Side-chain recognition between a minibinder and a ribosomal-protein-alanine N-acetyltransferase

Target, the acetyltransferase from Hyphomicrobiales: MIPRIEITLREATSEDSPILARIHADAFRHAWTDGDFASFLSQNGVKALLAFHAGRVTRRAPAGFILYRQAADDSEVLTLAVLNSYRRRGIAQRLVEETMRRLYHERVATLHLEVEAGNAAAVSLYRKLGFEEVGKRPAYYARDDQTRLPALVMRRDLI

Starting minibinder, 63 residues: MSKKKKEKKLFIVELLADNGKTKIVKVLALADIHPDVIYYQLKYKYRKELGRIIDAEIVEVLQ

The predicted pose of the binder on its target:
């Protein structure tokens, strides 16, 4: 049996931006800064959900987050990150599912996201969650190690 | 030698909207800014002019 871990979710605020930046830096080679997260969270329709492992010792440990934006009847995931030590425990799925639930209750019709085409695990997860490919973003190649690989644009109809 | 400089650069970015409109814009930002941060900020900033932006390409970076 796969061991169950206790995960709790809450909305993040701009005060959580340092936590978001730290999780992002663990998950990505080129991380966003706490200032970037604070700036996004100050915009209308931008929200984040922060996932915590309900540790047995005392404190809840941050495990992952999703940052998304709602505009009219559409929405998009801006970024999704899970600490490497918490991967493959369904945290990303929980974050996306709760985001979809909240958007549905607000009568948002669609959720878009972008994912590197070569990230088979993430692509598989999003297809399982009902996302379909609707487009692509081409690769971007910098001189040094700043390469953006091709990305799929995926959409989930919520209503 | 000190750590990487916190210098700003001028990014020339071509935006593409889902209706086929394009626009070239200039962004002053830290040299090490993530391209996706530029992308999502510009999607928001130009949403009223261009509608839904589906791509942003950094076509040039100037000092």
């Amino acid at each position: 049996m796969i061991p169950r871990i206790e995960i709790t979710l809450r909305e993040a605020t701009s005060e959580d931006s340092p936590i978001l930046a730290r999780i992002h830096a663990d998950a990505f080679r080129h991380a966003w800064t706490d200032g970037d997260f604070a700036s996004f969270l100050s915009q209308n329709g931008v929200k984040a959900l922060l996932a915590f492992h309900a540790g047995r010792v005392t404190r809840r440990a941050p495990a992952g987050f999703i940052l998304y934006r709602q505009a009219a009847d559409d929405s998009e995931v801006l970024t999704l990150a899970v600490l490497n030590s918490y991967r493959r425990r369904g945290i990303a799925q929980r974050l996306v599912e709760e985001t979809m639930r909240r958007l549905y209750h607000e009568r948002v019709a669609t959720l878009h996201l972008e994912v590197e085409a070569g990230n088979a695990a993430a692509v598989s997860l999003y297809r399982k969650l009902g996302f379909e490919e609707v487009g692509k973003r081409p690769a971007y190649y910098a001189r040094d190690d700043q390469t953006r690989l091709p990305a799929l644009v995926m959409r989930r109809d919520l209503i | 030698m000190s750590k990487k400089k916190k210098e700003k650069k001028l990014f020339i970015v071509e935006l593409l909207a889902d209706n086929g409109k394009t626009k070239i814009v200039k962004v002053l930002a830290l040299a090490d800014i993530h391209p996706d941060v530029i992308y999502y900020q510009l999607k928001y900033k130009y949403r009223k002019e261009l509608g839904r932006i589906i791509d942003a390409e950094i076509v040039e970076v100037l000092q």

The site centres on a hydrophobic patch, target W32, F40 and L78, bordered by the charges of target R69, E76, E114 and R137. The binder's first helix lays V37 and Y40 on this patch, while its third strand reaches the rim.

All structures and binding changes described here are computational predictions, not experimental observations. Each design is made from and compared with the reference, the best sequence so far. Residues belong to the binder unless marked as the target's.

1. I33→T/Y39→E/K43→Y is predicted to be strongly deleterious, and no reliable binding mode emerges. In the reference, Y39 hydrogen-bonds to target E114, K43 pairs with target E76, and I33 grazes target H30. Adding an acid and removing a base beside these glutamates probably creates repulsion, although the individual effects cannot be separated.

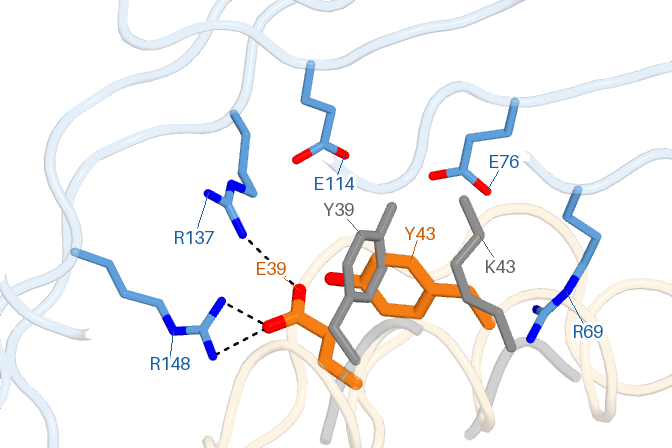
Y39→E/K43→Y near target E76, E114 and R137, with old side chains gray, new ones orange and target residues blue. Each close-up shows one of several predicted models, with close polar atoms joined by dashes; the text counts only contacts that most of the models share.

2. The substitution Y40→I is predicted to be deleterious. Isoleucine still meets target W32, F40 and L78, but loses the tyrosine's contact with target E76 and its backbone hydrogen bond to target R69. A shorter, branched side chain seems to fill this space less well than a ring.

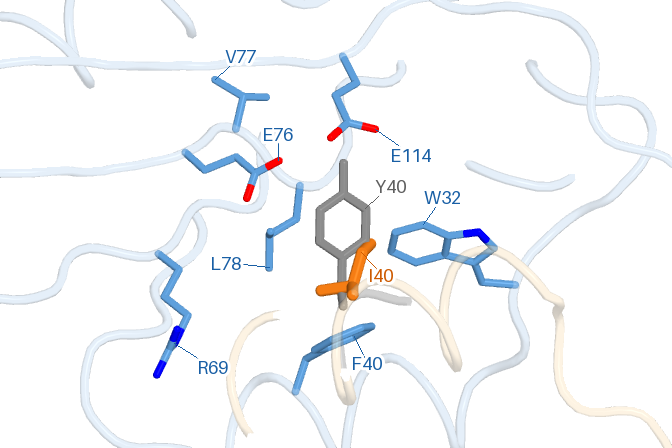
Y40→I among target W32, F40, R69, E76 and L78.

3. For V37→E/Y44→I/I58→M, the predicted effect is strongly deleterious. The binder can no longer be placed with confidence. V37 ordinarily rests against target W32, D36 and F40, an unfavorable setting for a carboxylate. Replacing Y44, which lies against target R69, or the more peripheral I58 may also contribute.

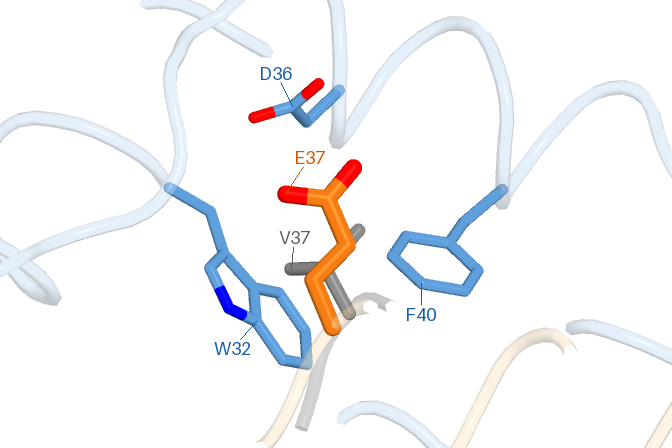
V37→E beside target W32, D36 and F40.

4. V37→F is predicted to be deleterious. The ring keeps contact with target F40 but exchanges target W32 and D36 for target S39, and new hydrogen bonds elsewhere do not compensate. Hydrophobicity alone appears insufficient, perhaps because the space suits a compact side chain.

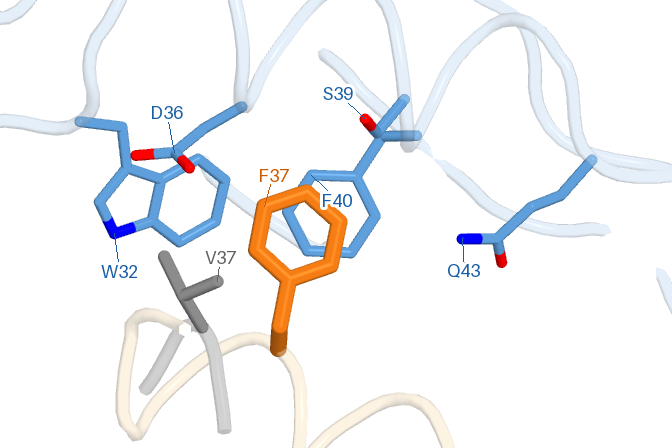
V37→F with target W32, D36, S39 and F40.

5. In the third strand, D55→P is predicted to be deleterious. The salt bridge to target R137 gives way to glancing contact with target R137 and P138, although A31, P35 and D36 gain contacts with target R143, A142 and Y140, respectively. Proline, lacking a backbone NH, may suit the strand poorly.

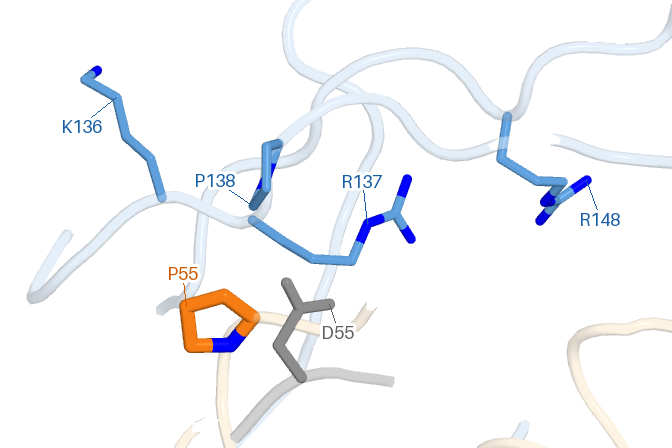
D55→P near target R137 and P138.

6. The loop substitution R52→K is predicted to be neutral, and is not retained. Arginine only brushes target H112, and lysine keeps the charge without finding a steady partner.

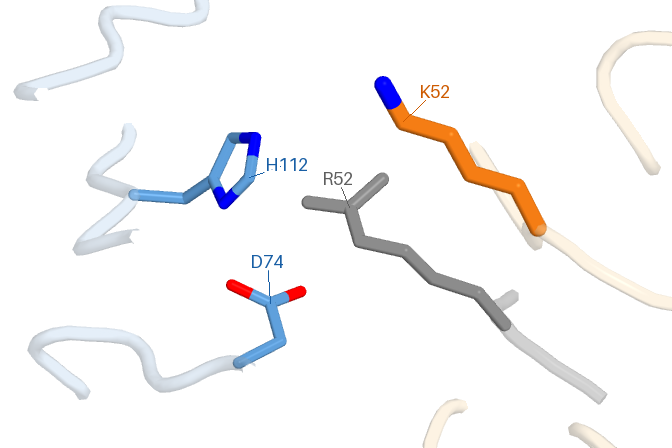
R52→K near target D74 and H112.

7. With Y39→Q, the predicted effect is deleterious. Tyrosine hydrogen-bonds to target E114 and lies against target E114 and R137, whereas glutamine scarcely reaches the glutamate. A flexible amide seems a poor replacement for a broad ring carrying a hydroxyl.

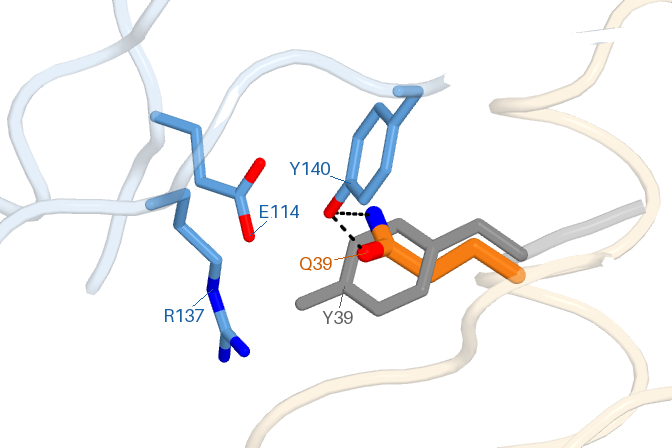
Y39→Q with target E114, R137 and Y140.

8. D36→P is predicted to be strongly deleterious, leaving no dependable model of the complex. The aspartate rests on target W32 and forms a salt bridge with target R137. Proline cannot supply that charge and may also alter the start of the helix.

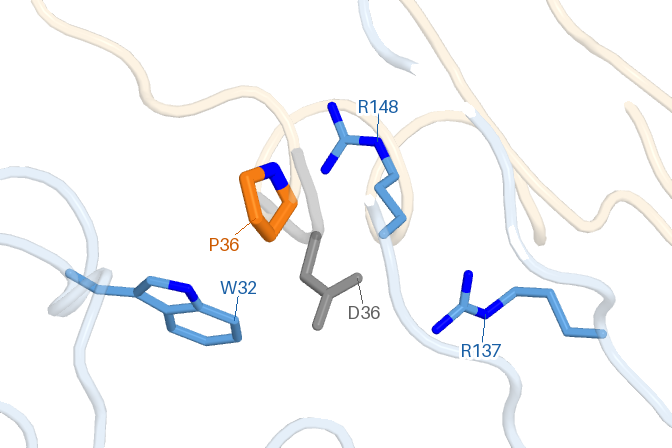
D36→P beside target W32, R137 and R148.

9. D55→S is predicted to be beneficial, and this design becomes the reference. Serine gives up the salt bridge to target R137 and settles against target Y140. F11 and A31 gain contacts with target R143, and P35 with target A142. Since the A31 and P35 contacts also arise with proline, the advantage may lie in reaching target Y140 without constraining the strand.

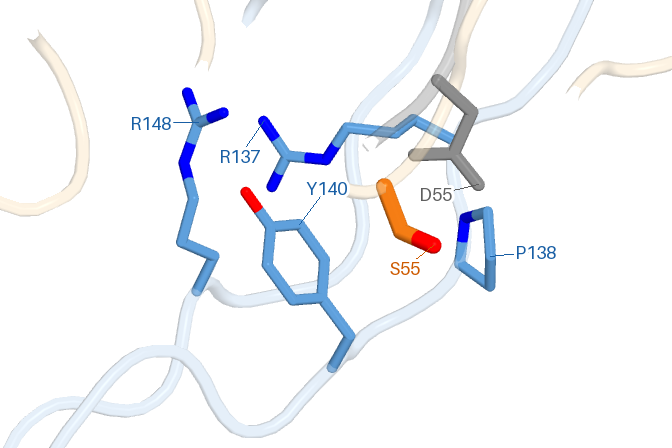
D55→S with target R137, P138 and Y140.

10. Together, D32→L/Y39→F/E57→K are predicted to be deleterious. Phenylalanine preserves packing against target E114 and R148 but cannot hydrogen-bond to the glutamate. L32 and K57 make only marginal contacts, while the third strand gains backbone hydrogen bonds to target Y140 and A142. The missing hydroxyl is a plausible cause, though it is not tested alone.

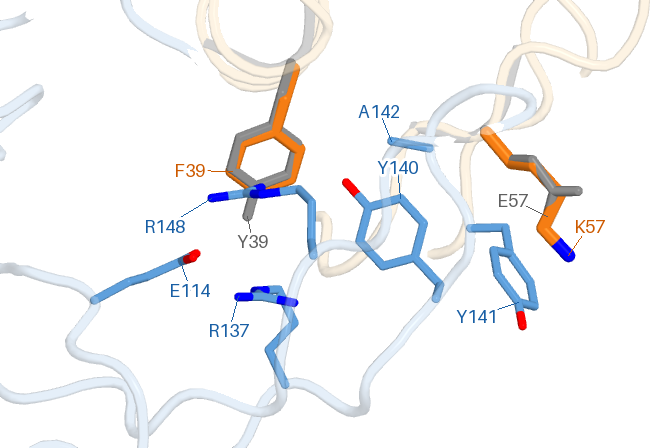
Y39→F/E57→K near target E114, Y140, A142 and R148.

11. The combination K6→R/R52→K/E57→K is predicted to be beneficial, and all three substitutions pass into the reference. None of the new side chains makes a firm contact here, and position 52 loses the hydrogen bond it had acquired to target H112. However, I58 gains a backbone-to-backbone hydrogen bond with target A142. This also appears in design 10, suggesting that the shared K57 helps position the strand.

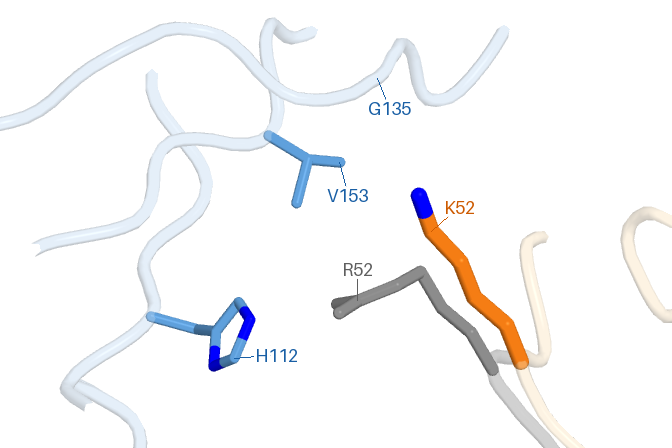
R52→K with target H112, G135 and V153.

12. G51→V/S55→D/K57→E is predicted to be strongly deleterious. Positions 55 and 57 lose touch with the surface around target Y140, and position 51 remains unengaged. The disturbance extends to the helix, where V37 leaves target W32 and Q41 leaves target F40.

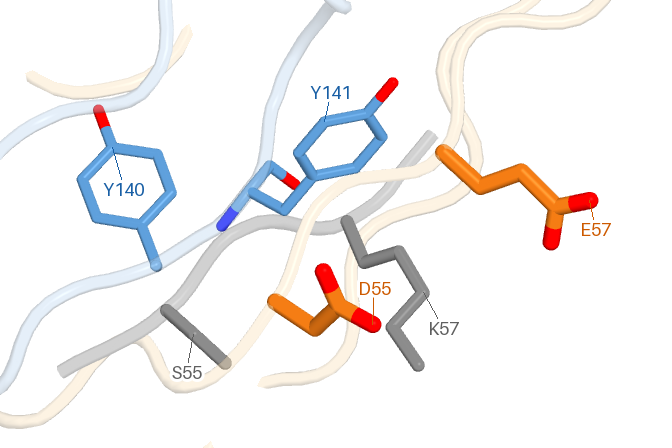
S55→D/K57→E near target Y140 and Y141, with the old binder laid onto the new pose.

13. On its own, S55→D is predicted to be deleterious. The salt bridge to target R137 returns, but the binder shifts: position 55 leaves target Y140, P35 leaves target A142 and Q146, and D36 loses a hydrogen bond to target W32. An attractive ion pair can apparently favor a poorer overall fit.

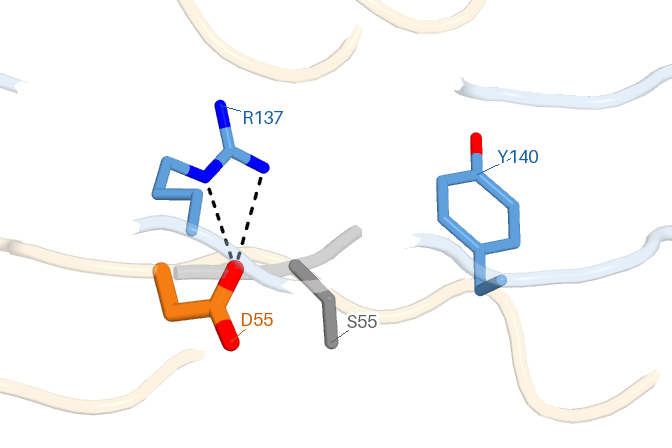
S55→D beside target R137 and Y140.

14. D36→E is predicted to be beneficial and is carried forward. Both acids hydrogen-bond to target W32 and rest against it, but a salt bridge with target R148 becomes a packing contact, and L30 now meets target G35. The extra methylene may let the binder seat more comfortably.

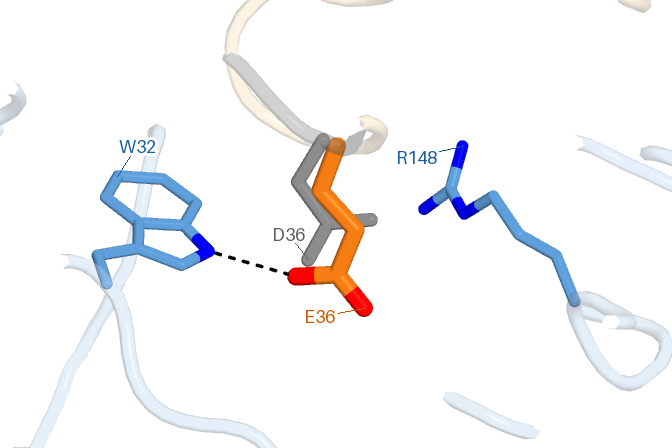
D36→E with target W32 and R148.

15. Farther along the helix, R47→E is predicted to be deleterious. Neither side chain steadily touches the target, so direct contacts do not explain the result. Elsewhere, H34 loses a backbone hydrogen bond to target D36, and Y44 parts from target A71.

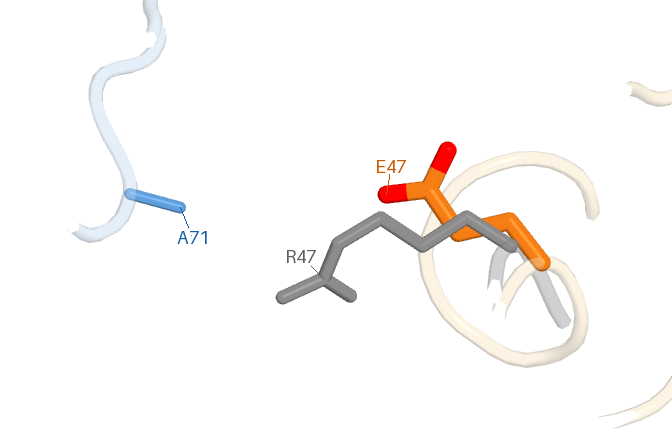
R47→E near target A71.

16. For I58→W, the predicted effect is deleterious. Tryptophan keeps the backbone bond to target A142 and the contact with target R143, and adds packing against the alanine. Yet R6, L30 and H34 lose their respective interactions with target D34, G35 and D36. The added bulk may improve local contact at the expense of the wider fit.

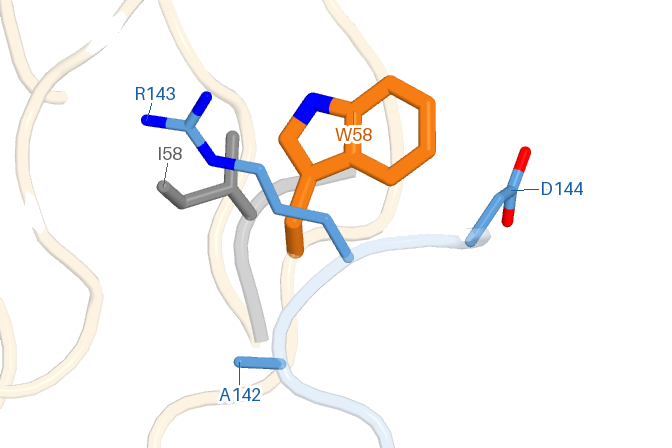
I58→W beside target A142, R143 and D144.

17. P35→W/Y39→A/K57→M is predicted to be strongly deleterious, with no convincing bound arrangement. Alanine removes the tyrosine that engages target E114, R137 and R148, tryptophan may crowd target A142, and methionine removes a charge near target Y140. Any of these could contribute.

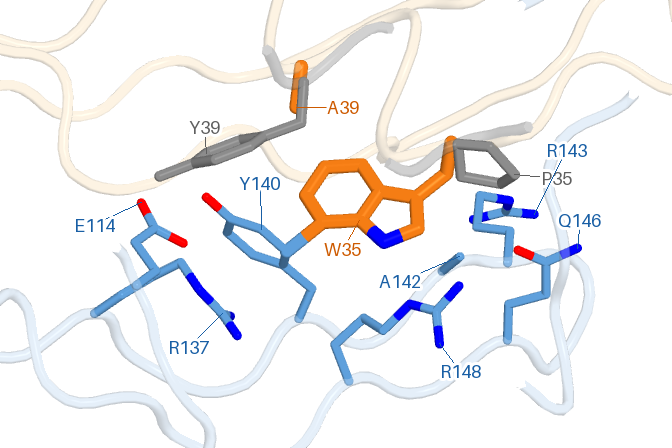
P35→W/Y39→A among target E114, R137, A142 and R148.

18. Y40→F is predicted to be neutral, and the reference keeps tyrosine. Phenylalanine preserves the packing against target W32, F40, E76 and L78, as well as the backbone bond to target R69. Read alongside design 2, this suggests that the ring matters here and the hydroxyl is dispensable.

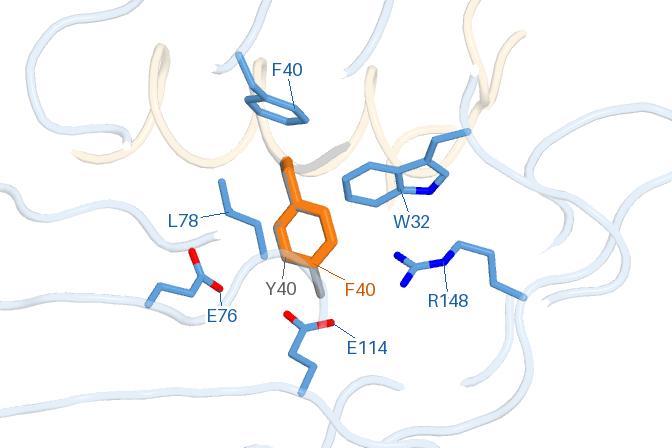
Y40→F among target W32, F40, E76 and L78.

The best sequence is design 14, which carries K6→R/D36→E/R52→K/D55→S/E57→K and is predicted to be far better than the start, with a confidently modelled interface: MSKKKREKKLFIVELLADNGKTKIVKVLALADIHPEVIYYQLKYKYRKELGKIISAKIVEVLQ

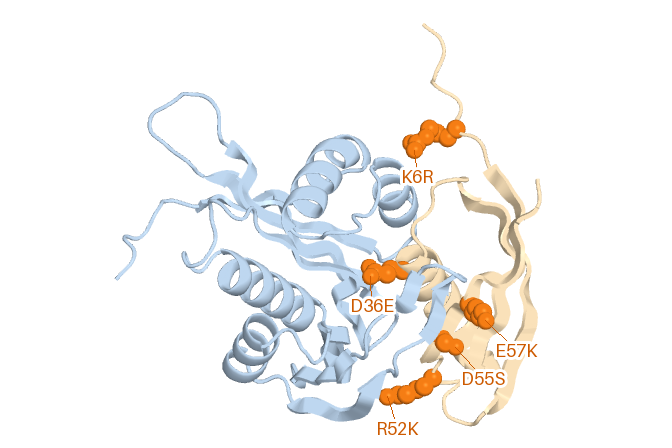
The final complex, with the target pale blue, the binder pale orange and side chains that differ from the start as orange spheres.

For this target, the predictions favor a helix with a compact hydrophobic residue at 37 and an aromatic ring at 40, covering target W32 and F40. Around them they favor glutamate at 36 against target W32 and tyrosine at 39 bonded to target E114. K43 complements target E76 and E114, while H34, Q41 and Y44 add flanking contacts, although none of these four is tested alone.

In the third strand, the predictions favor serine at 55 against target Y140, probably lysine at 57, and isoleucine at 58 with its backbone bonded to target A142. They disfavor proline at 36 or 55, large aromatics at 37 or 58, loss of the ring at 39 or 40, and acids at 47 or 55, even where the last of these offers a salt bridge.